# A minibinder against an Aeromonas alpha/beta hydrolase

The target was an alpha/beta fold hydrolase from Aeromonas, possibly only part of the full protein.

Target sequence: MQSQTHTFIVNGSAQPCLQAGSGEPLLLIHGALANHTLWLEHIELLSQHYTVYAPTLRHFGEAGKEGPFGLETHAGDLLALLAQLACGPVHLVGWSYRM

Starting 92-residue binder: GEEEEEEEEEELESIKFQIKIILKLLEFLGDEIEDEEDKKEEKKLRKAAEEMLEEVEEEEKKRPPSFSFPFEFVSIIFRVVLQYRARRRRRR

Predicted structure:
């Protein structure tokens, strides 16, 4: 219902992660063209049924800018996030919006 | 116009980025899976994500659509239930 942002340190880099809702955990993975406003609307809808975790990937937005950019870095950061969350089974959701 | 075509191409790249990250994450998680039933589930999810990527790439190869790319193919929601973490035996 209510949302809040916690900044985690993953692999030595800052990762802001929006958390909202309650229920089964759900990891929301943004795309390269994340639109913050539309993303929040989707998070609000999902949070009615899930505990939504929406991290900002390294080199995007307010996340850390250190180190390499690439799929291995981003996936490794997500793996480290999941280990710190220790939330058990998690839904992995990629979402792209169209207008 | 050209602005709309550029936005559509950028959104296609963004969707491929998401799918590729999911594939890499599944690879990392798969390396930690010891249970045979969980291995089967990871393989099915990986195959589904690979098929989605192939569909996006095939749509990309068609003549660049100026206006009416069928975007329901690009609204992708993967649902992965990973129970391995609750049963994992770590030394740390």

Every structure here was modelled, and every verdict on binding came from a calculation on the predicted interface, not from an experiment.

The binder's first helix lay across the target. At one end, E11 formed a salt bridge with target R98. In the middle, S14 and Q18 hydrogen-bonded to the target backbone, and F17 sat among target G31, A32, L57, F60, F69, L71 and H74. Farther along, L25, F28 and L29 met the target helix around L79. A binder strand and a later helix added contacts between target P89 and R98.

Each design was made from, and compared with, the best one so far, called the template. Residues belong to the binder unless marked as the target's.

## The first helix and its surroundings

S14→L + F17→H + L25→Q changed the serine bonded to the backbone of target A32 and L33, the pocket phenylalanine, and a leucine resting on target L78, L79 and L92. Predicted binding was far weaker, and the model could not place the binder reliably. Losing side-chain hydrogen bonds while putting polar groups into greasy sites was a plausible cause.

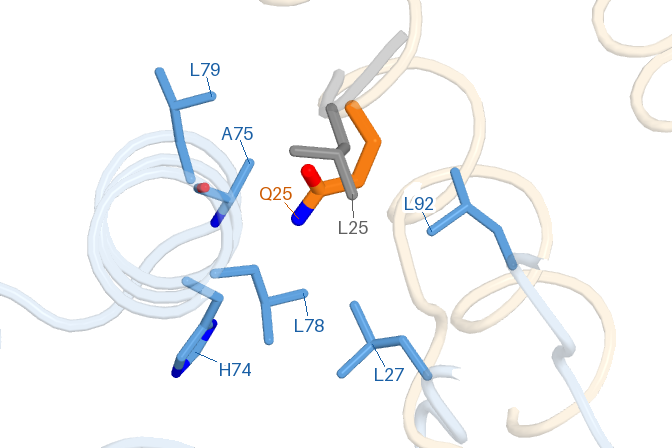
L25→Q laid onto the earlier pose near target L78, L79 and L92, with the old side chain gray, the new one orange and target residues blue. Dashes in these pictures mark polar contacts in a single prediction; the text follows the consensus of the predictions, so the two can differ.

F17→V + V80→L altered the pocket residue and a valine touching target L92. The calculation disfavored the pair and gave no dependable pose. Valine may have been too short to fill the pocket.

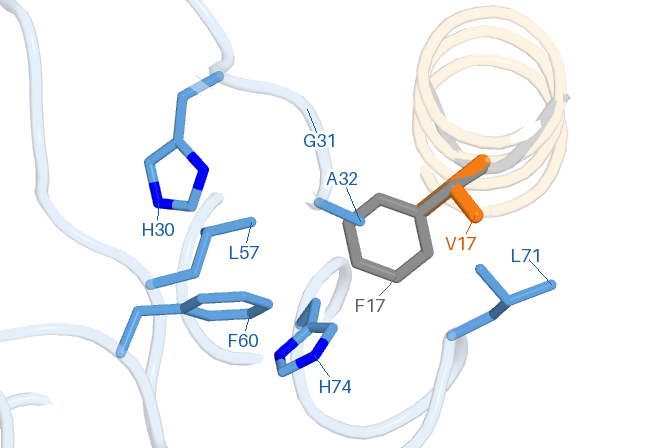
F17→V among target G31, A32, L57, F60 and H74.

In I15→E + E32→K + V80→R, the first two positions had only grazed target S96 and L79, while V80 lay against target L92. Predicted affinity was lower and the placement uncertain. New charges at formerly hydrophobic positions may have been costly.

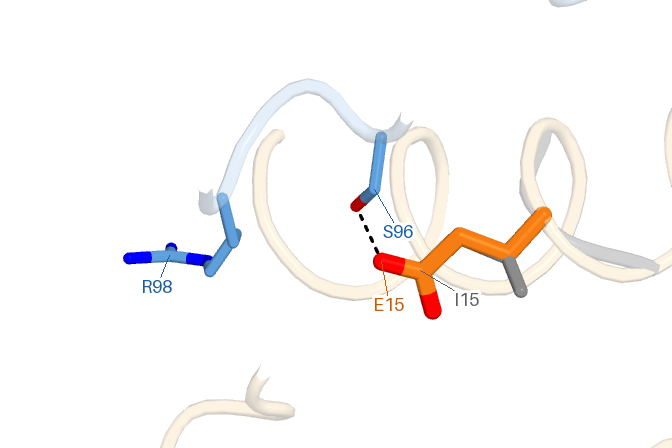
I15→E near target S96 and R98.

E10→Y + F17→N + K20→W + E32→Y replaced residues contacting target L33, the pocket, target L71 and, faintly, target L79. The set was predicted to be deleterious, again without a trustworthy pose. The added rings evidently did not make up for a small, polar residue in the pocket.

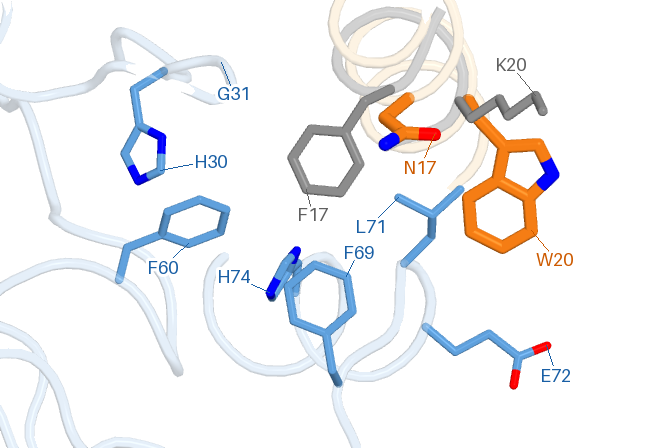
F17→N and K20→W near target F60, F69, L71 and H74.

## The target helix and the interface rim

E8→L + F28→M + I77→S + R89→V came next. E8 had brushed target R98, F28 had covered target A75, G76 and L79, I77 had touched target V93, and R89 had no lasting contact. The design was favored by the calculation and became the template. M28 kept the old contacts and reached target E72, while Q18 gained target G94; L8, S77 and V89 touched little or nothing. Flexible methionine may have fitted the helix surface better, though no mutation was tested alone.

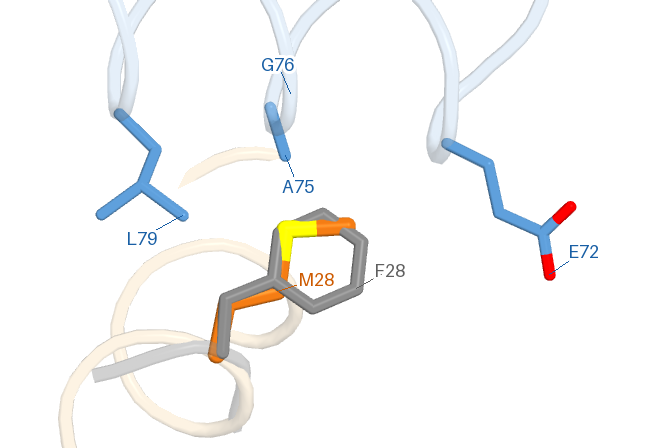
F28→M against target E72, A75, G76 and L79.

L82→Q + A86→E changed positions with no stable target contact. The pair was predicted to be neutral, and the template stayed. Q82 only skimmed target G88 and P89, and E86 remained free.

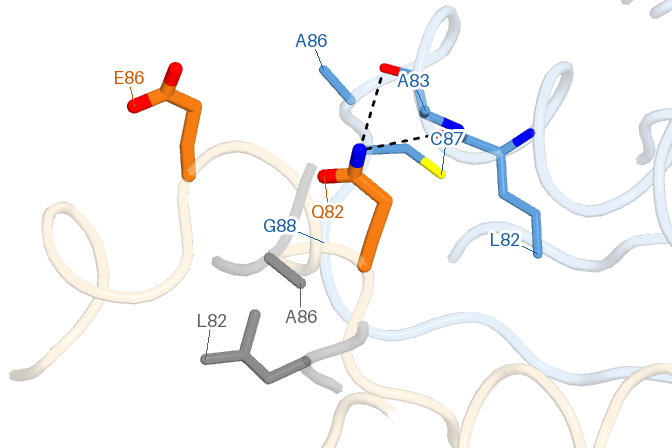
L82→Q and A86→E near target A83, C87 and G88, with the old binder laid onto the new pose.

F17→W + L82→Q enlarged the pocket ring and repeated the rim glutamine. Predicted affinity was essentially unchanged. W17 touched the same target residues as F17, so the extra bulk appeared to be tolerated without adding anything.

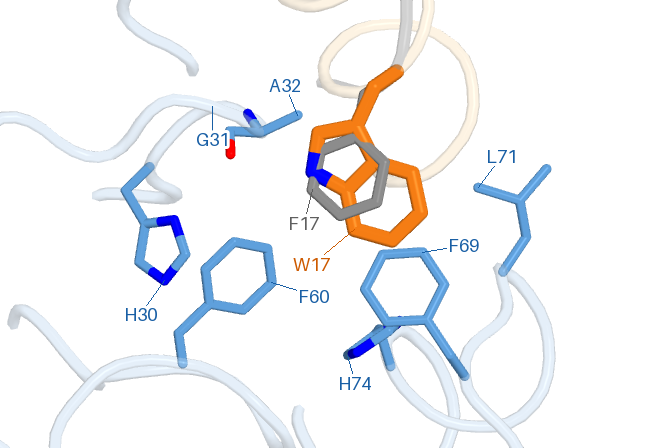
F17→W among target G31, A32, F60, F69 and H74.

L25→I + E72→L altered the leucine on target L78, L79 and L92 and a strand glutamate lying against target R98. Predicted binding was stronger, making this the new template. The pose shifted: I25 exchanged target L92 for A75, L72 only grazed target S96, and S14 and I21 gained target G31 and I29, respectively. F17 lost target F69, and M28 lost target G76. The benefit may have come from reseating the helix as a whole.

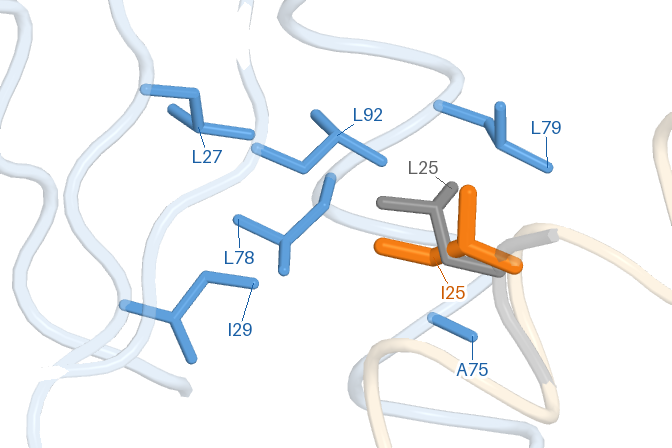
L25→I beside target A75, L78, L79 and L92.

E11→I + F17→W + A86→E replaced a glutamate touching target Y97 and R98, the pocket ring and a free alanine. The combination was expected to reduce affinity. I11 kept only target R98, and W17 traded target L57 and F60 for F69 and L71. S14, I21 and I25 also lost contacts, suggesting a less well seated helix.

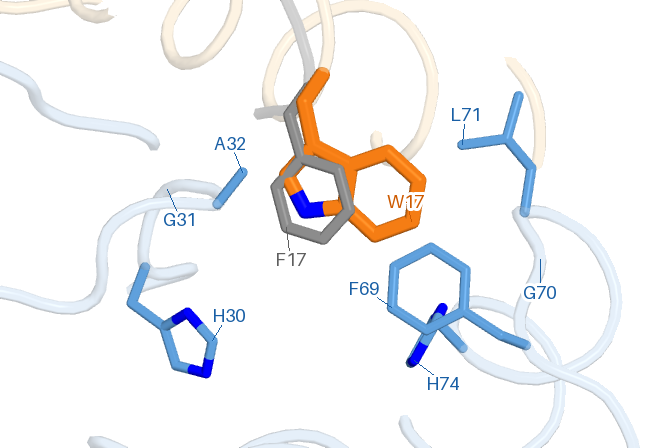
F17→W near target G31, A32, F69, L71 and H74.

V80→L + R85→M involved residues that had only faintly contacted target G88 to V90 and target A86, respectively. Predicted binding stayed about the same, and neither was kept. L80 lost touch, M85 settled on target A80 and A83, and S75 hydrogen-bonded to target H91. Extra contacts at this rim apparently counted for little.

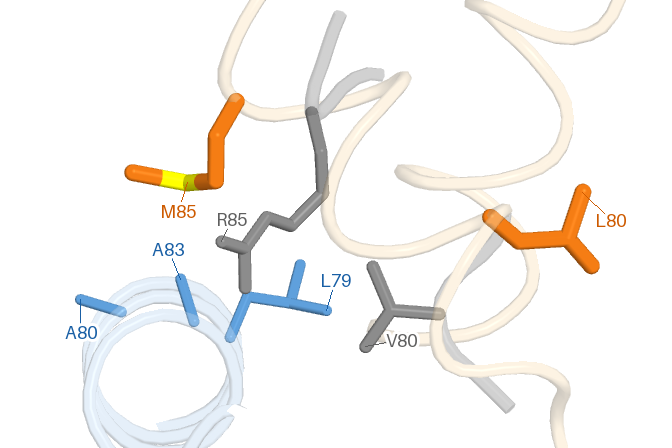
R85→M and V80→L near target L79, A80 and A83, with the old binder laid onto the new pose.

## The target strand, its end and the aromatic pocket

F17→W + V74→A + F78→L + R79→P combined the pocket mutation with changes along the target strand. V74 had lightly touched target G94 to S96, and F78 target V90 to L92; R79 had contacted target P89 and formed a salt bridge with target E24. The calculation disfavored this design. Proline gave up the salt bridge and W17 lost target A32, but A74 and L78 made backbone hydrogen bonds to target G94 and V90. The contacts did not clearly explain the decline.

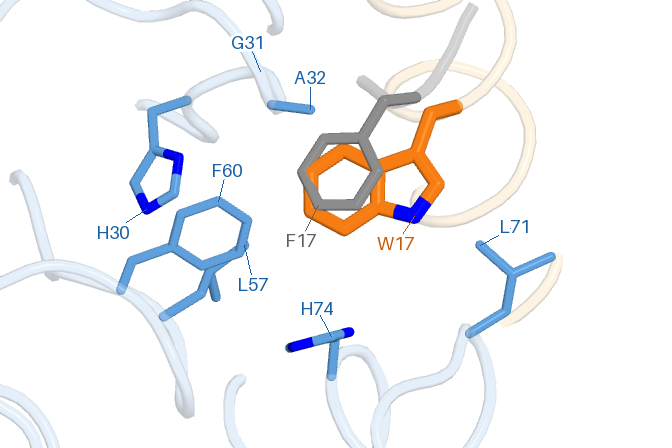
F17→W among target H30, G31, L57, F60 and H74.

I15→F + R79→G + L82→Q changed an isoleucine on target S96, the same salt-bridging arginine and the unengaged rim leucine. The set was expected to enhance affinity and was carried forward. F15 spread over target G94, W95 and S96, Q82 met target G88, and G79 made no lasting contact. Elsewhere, F67 reached target S96, P70 formed a backbone hydrogen bond with it, and S75 bonded to target H91. The broad ring may have helped secure this strand, though the mutations shared the credit. The salt bridge to target E24 was evidently dispensable.

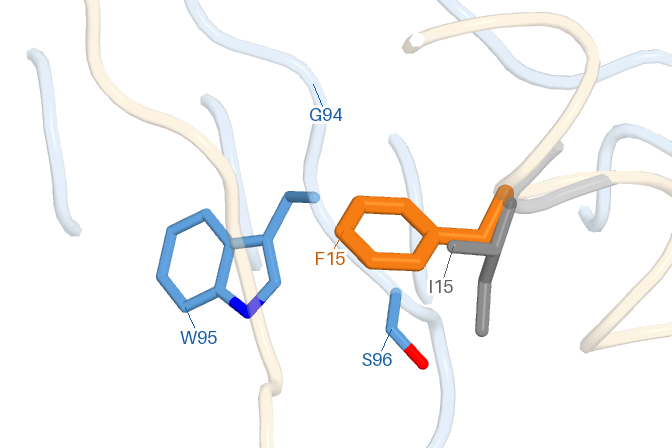
I15→F against target G94, W95 and S96.

E11→I + V74→S + F78→L followed. In this template, E11 held target R98 through a salt bridge and a hydrogen bond to its backbone, V74 paired with the backbone of target L92, and F78 was free. Predicted affinity was much lower. I11 still touched target R98 but could make neither polar bond, and S74 lost the backbone pairing. F15 left target G94 and W95, while L78 found target L82. Weakening the helix anchor and the strand together probably explained the large drop.

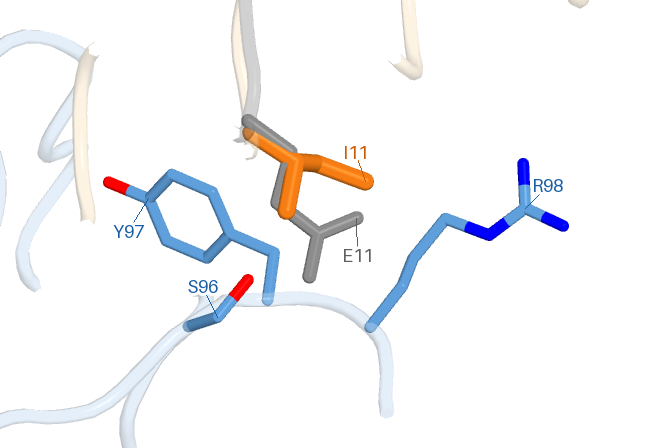
E11→I near target S96, Y97 and R98.

F73→H + A86→E replaced a strand ring nestled among target L26, Y50, H91 and V93, along with the free alanine. Predicted binding was weaker. H73 hydrogen-bonded to target H91 but lost target L26 and Y50, and the bond from P70 to target S96 disappeared. Since A86→E had appeared in a neutral design, the smaller, more polar ring was the likelier cause.

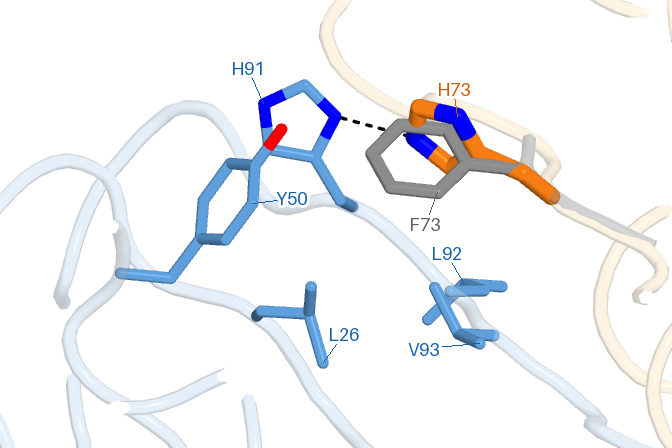
F73→H among target L26, Y50, H91 and V93.

F17→W + S66→E + F78→L changed the pocket ring and loop residues lacking steady contacts. The calculation disfavored it. W17 moved from target L57, F60 and H74 toward F69 and L71, and S14 lost its bond to target L33. E66 stayed free and L78 just reached target P89. The larger ring may have nudged the helix aside.

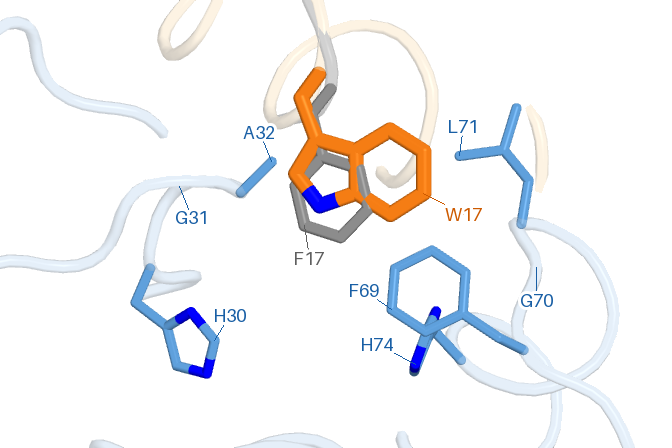
F17→W near target G31, A32, F69 and L71.

E11→I + F17→W altered the partner of target R98 and the pocket residue. The pair was predicted to be deleterious. W17 kept the pocket contacts and added target F69 and L71, but the salt bridge vanished, L8 left target R98, and E10 and S14 lost their hold on target L33. Wider pocket contact apparently could not offset a loosened helix end.

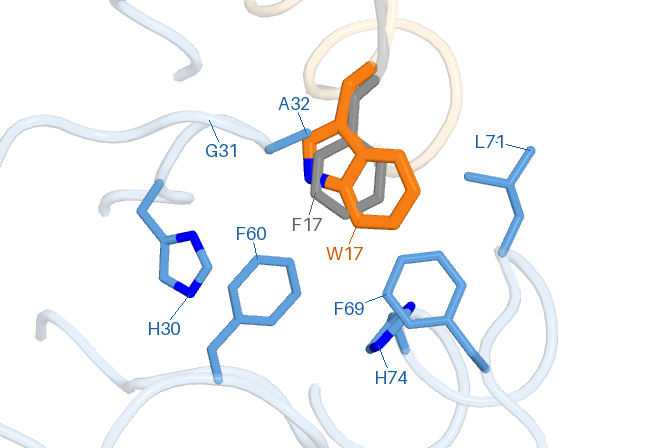
F17→W among target G31, A32, F60, F69, L71 and H74.

F17→W + F71→M + A86→E changed the pocket ring, a strand residue on target W95 and the free alanine. The result was predicted to be neutral and was not kept. W17 added target H30 and M71 added target V93, while L8 and S14 lost contacts. Tryptophan was tolerated here with E11 intact, which pointed to E11→I as the likelier problem in the previous design.

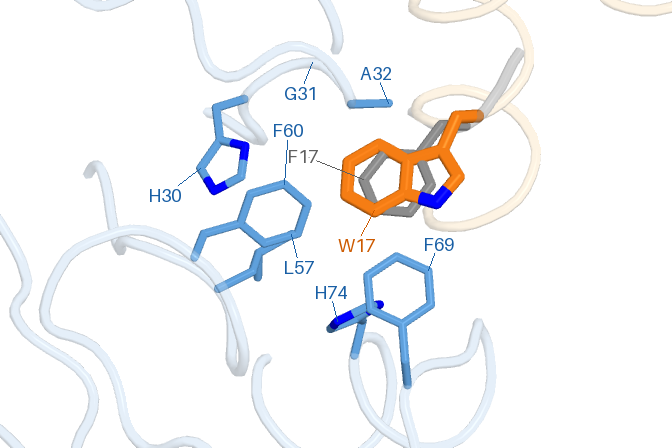
F17→W among target H30, G31, A32, L57, F60 and H74.

E11→I + F73→H + F78→L replaced the salt-bridging glutamate, the ring against target L26 and Y50, and the free loop phenylalanine. Predicted binding was far weaker. I11 touched only target Y97, H73 again gave up target L26 and Y50 while bonding to target H91, and L78 touched nothing consistently. The helix and strand losses probably compounded.

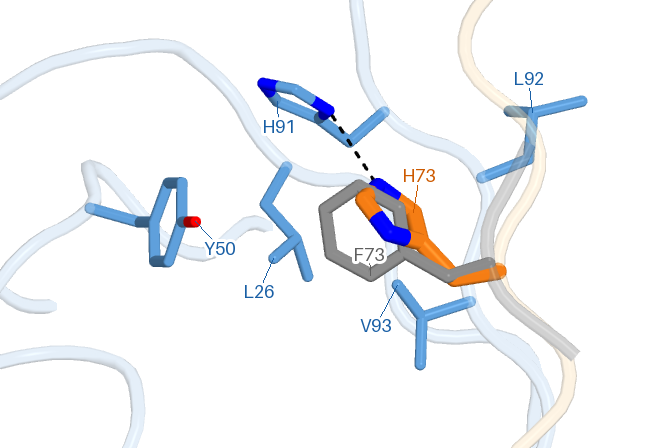
F73→H beside target L26, Y50, H91 and V93.

## What the predictions favor

The best design carried E8→L + I15→F + L25→I + F28→M + E72→L + I77→S + R79→G + L82→Q + R89→V. Its predicted binding was far stronger than that of the start, and its interface was modelled with confidence.

Final sequence: GEEEEEELEEELESFKFQIKIILKILEMLGDEIEDEEDKKEEKKLRKAAEEMLEEVEEEEKKRPPSFSFPFLFVSISFGVVQQYRARRVRRR

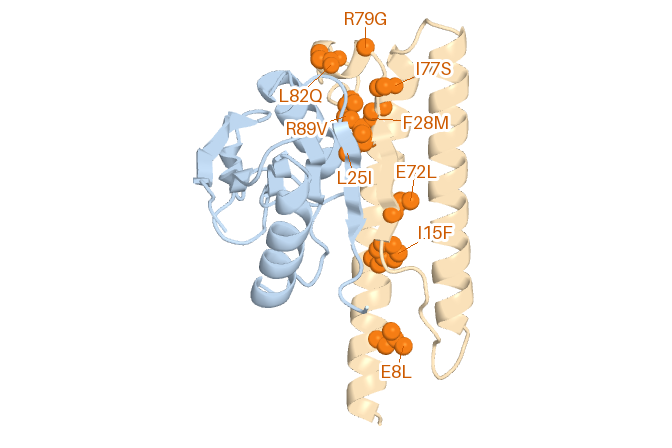
The final complex, with the target pale blue, the binder pale orange and side chains differing from the start as orange spheres.

The predictions favored a helix with glutamate at 11 facing target R98, and S14 and Q18 bonding to the target backbone. Position 17 suited a large aromatic residue: phenylalanine sufficed, and no tryptophan design improved on its template. The best design also laid F15 over target G94 to S96, and hydrophobic I25, M28 and L29 against the target helix around L79. Beside the helix, P70, L72, V74 and I76 paired through their backbones with target V90 to S96, while F73 covered target L26 and Y50.

The calculation disfavored designs with small or polar residues at 17, isoleucine at 11, histidine at 73 or leucine at 78, although these always came with other mutations. Rim positions 82, 85 and 86 tolerated the changes tried, with no clear predicted gain of their own.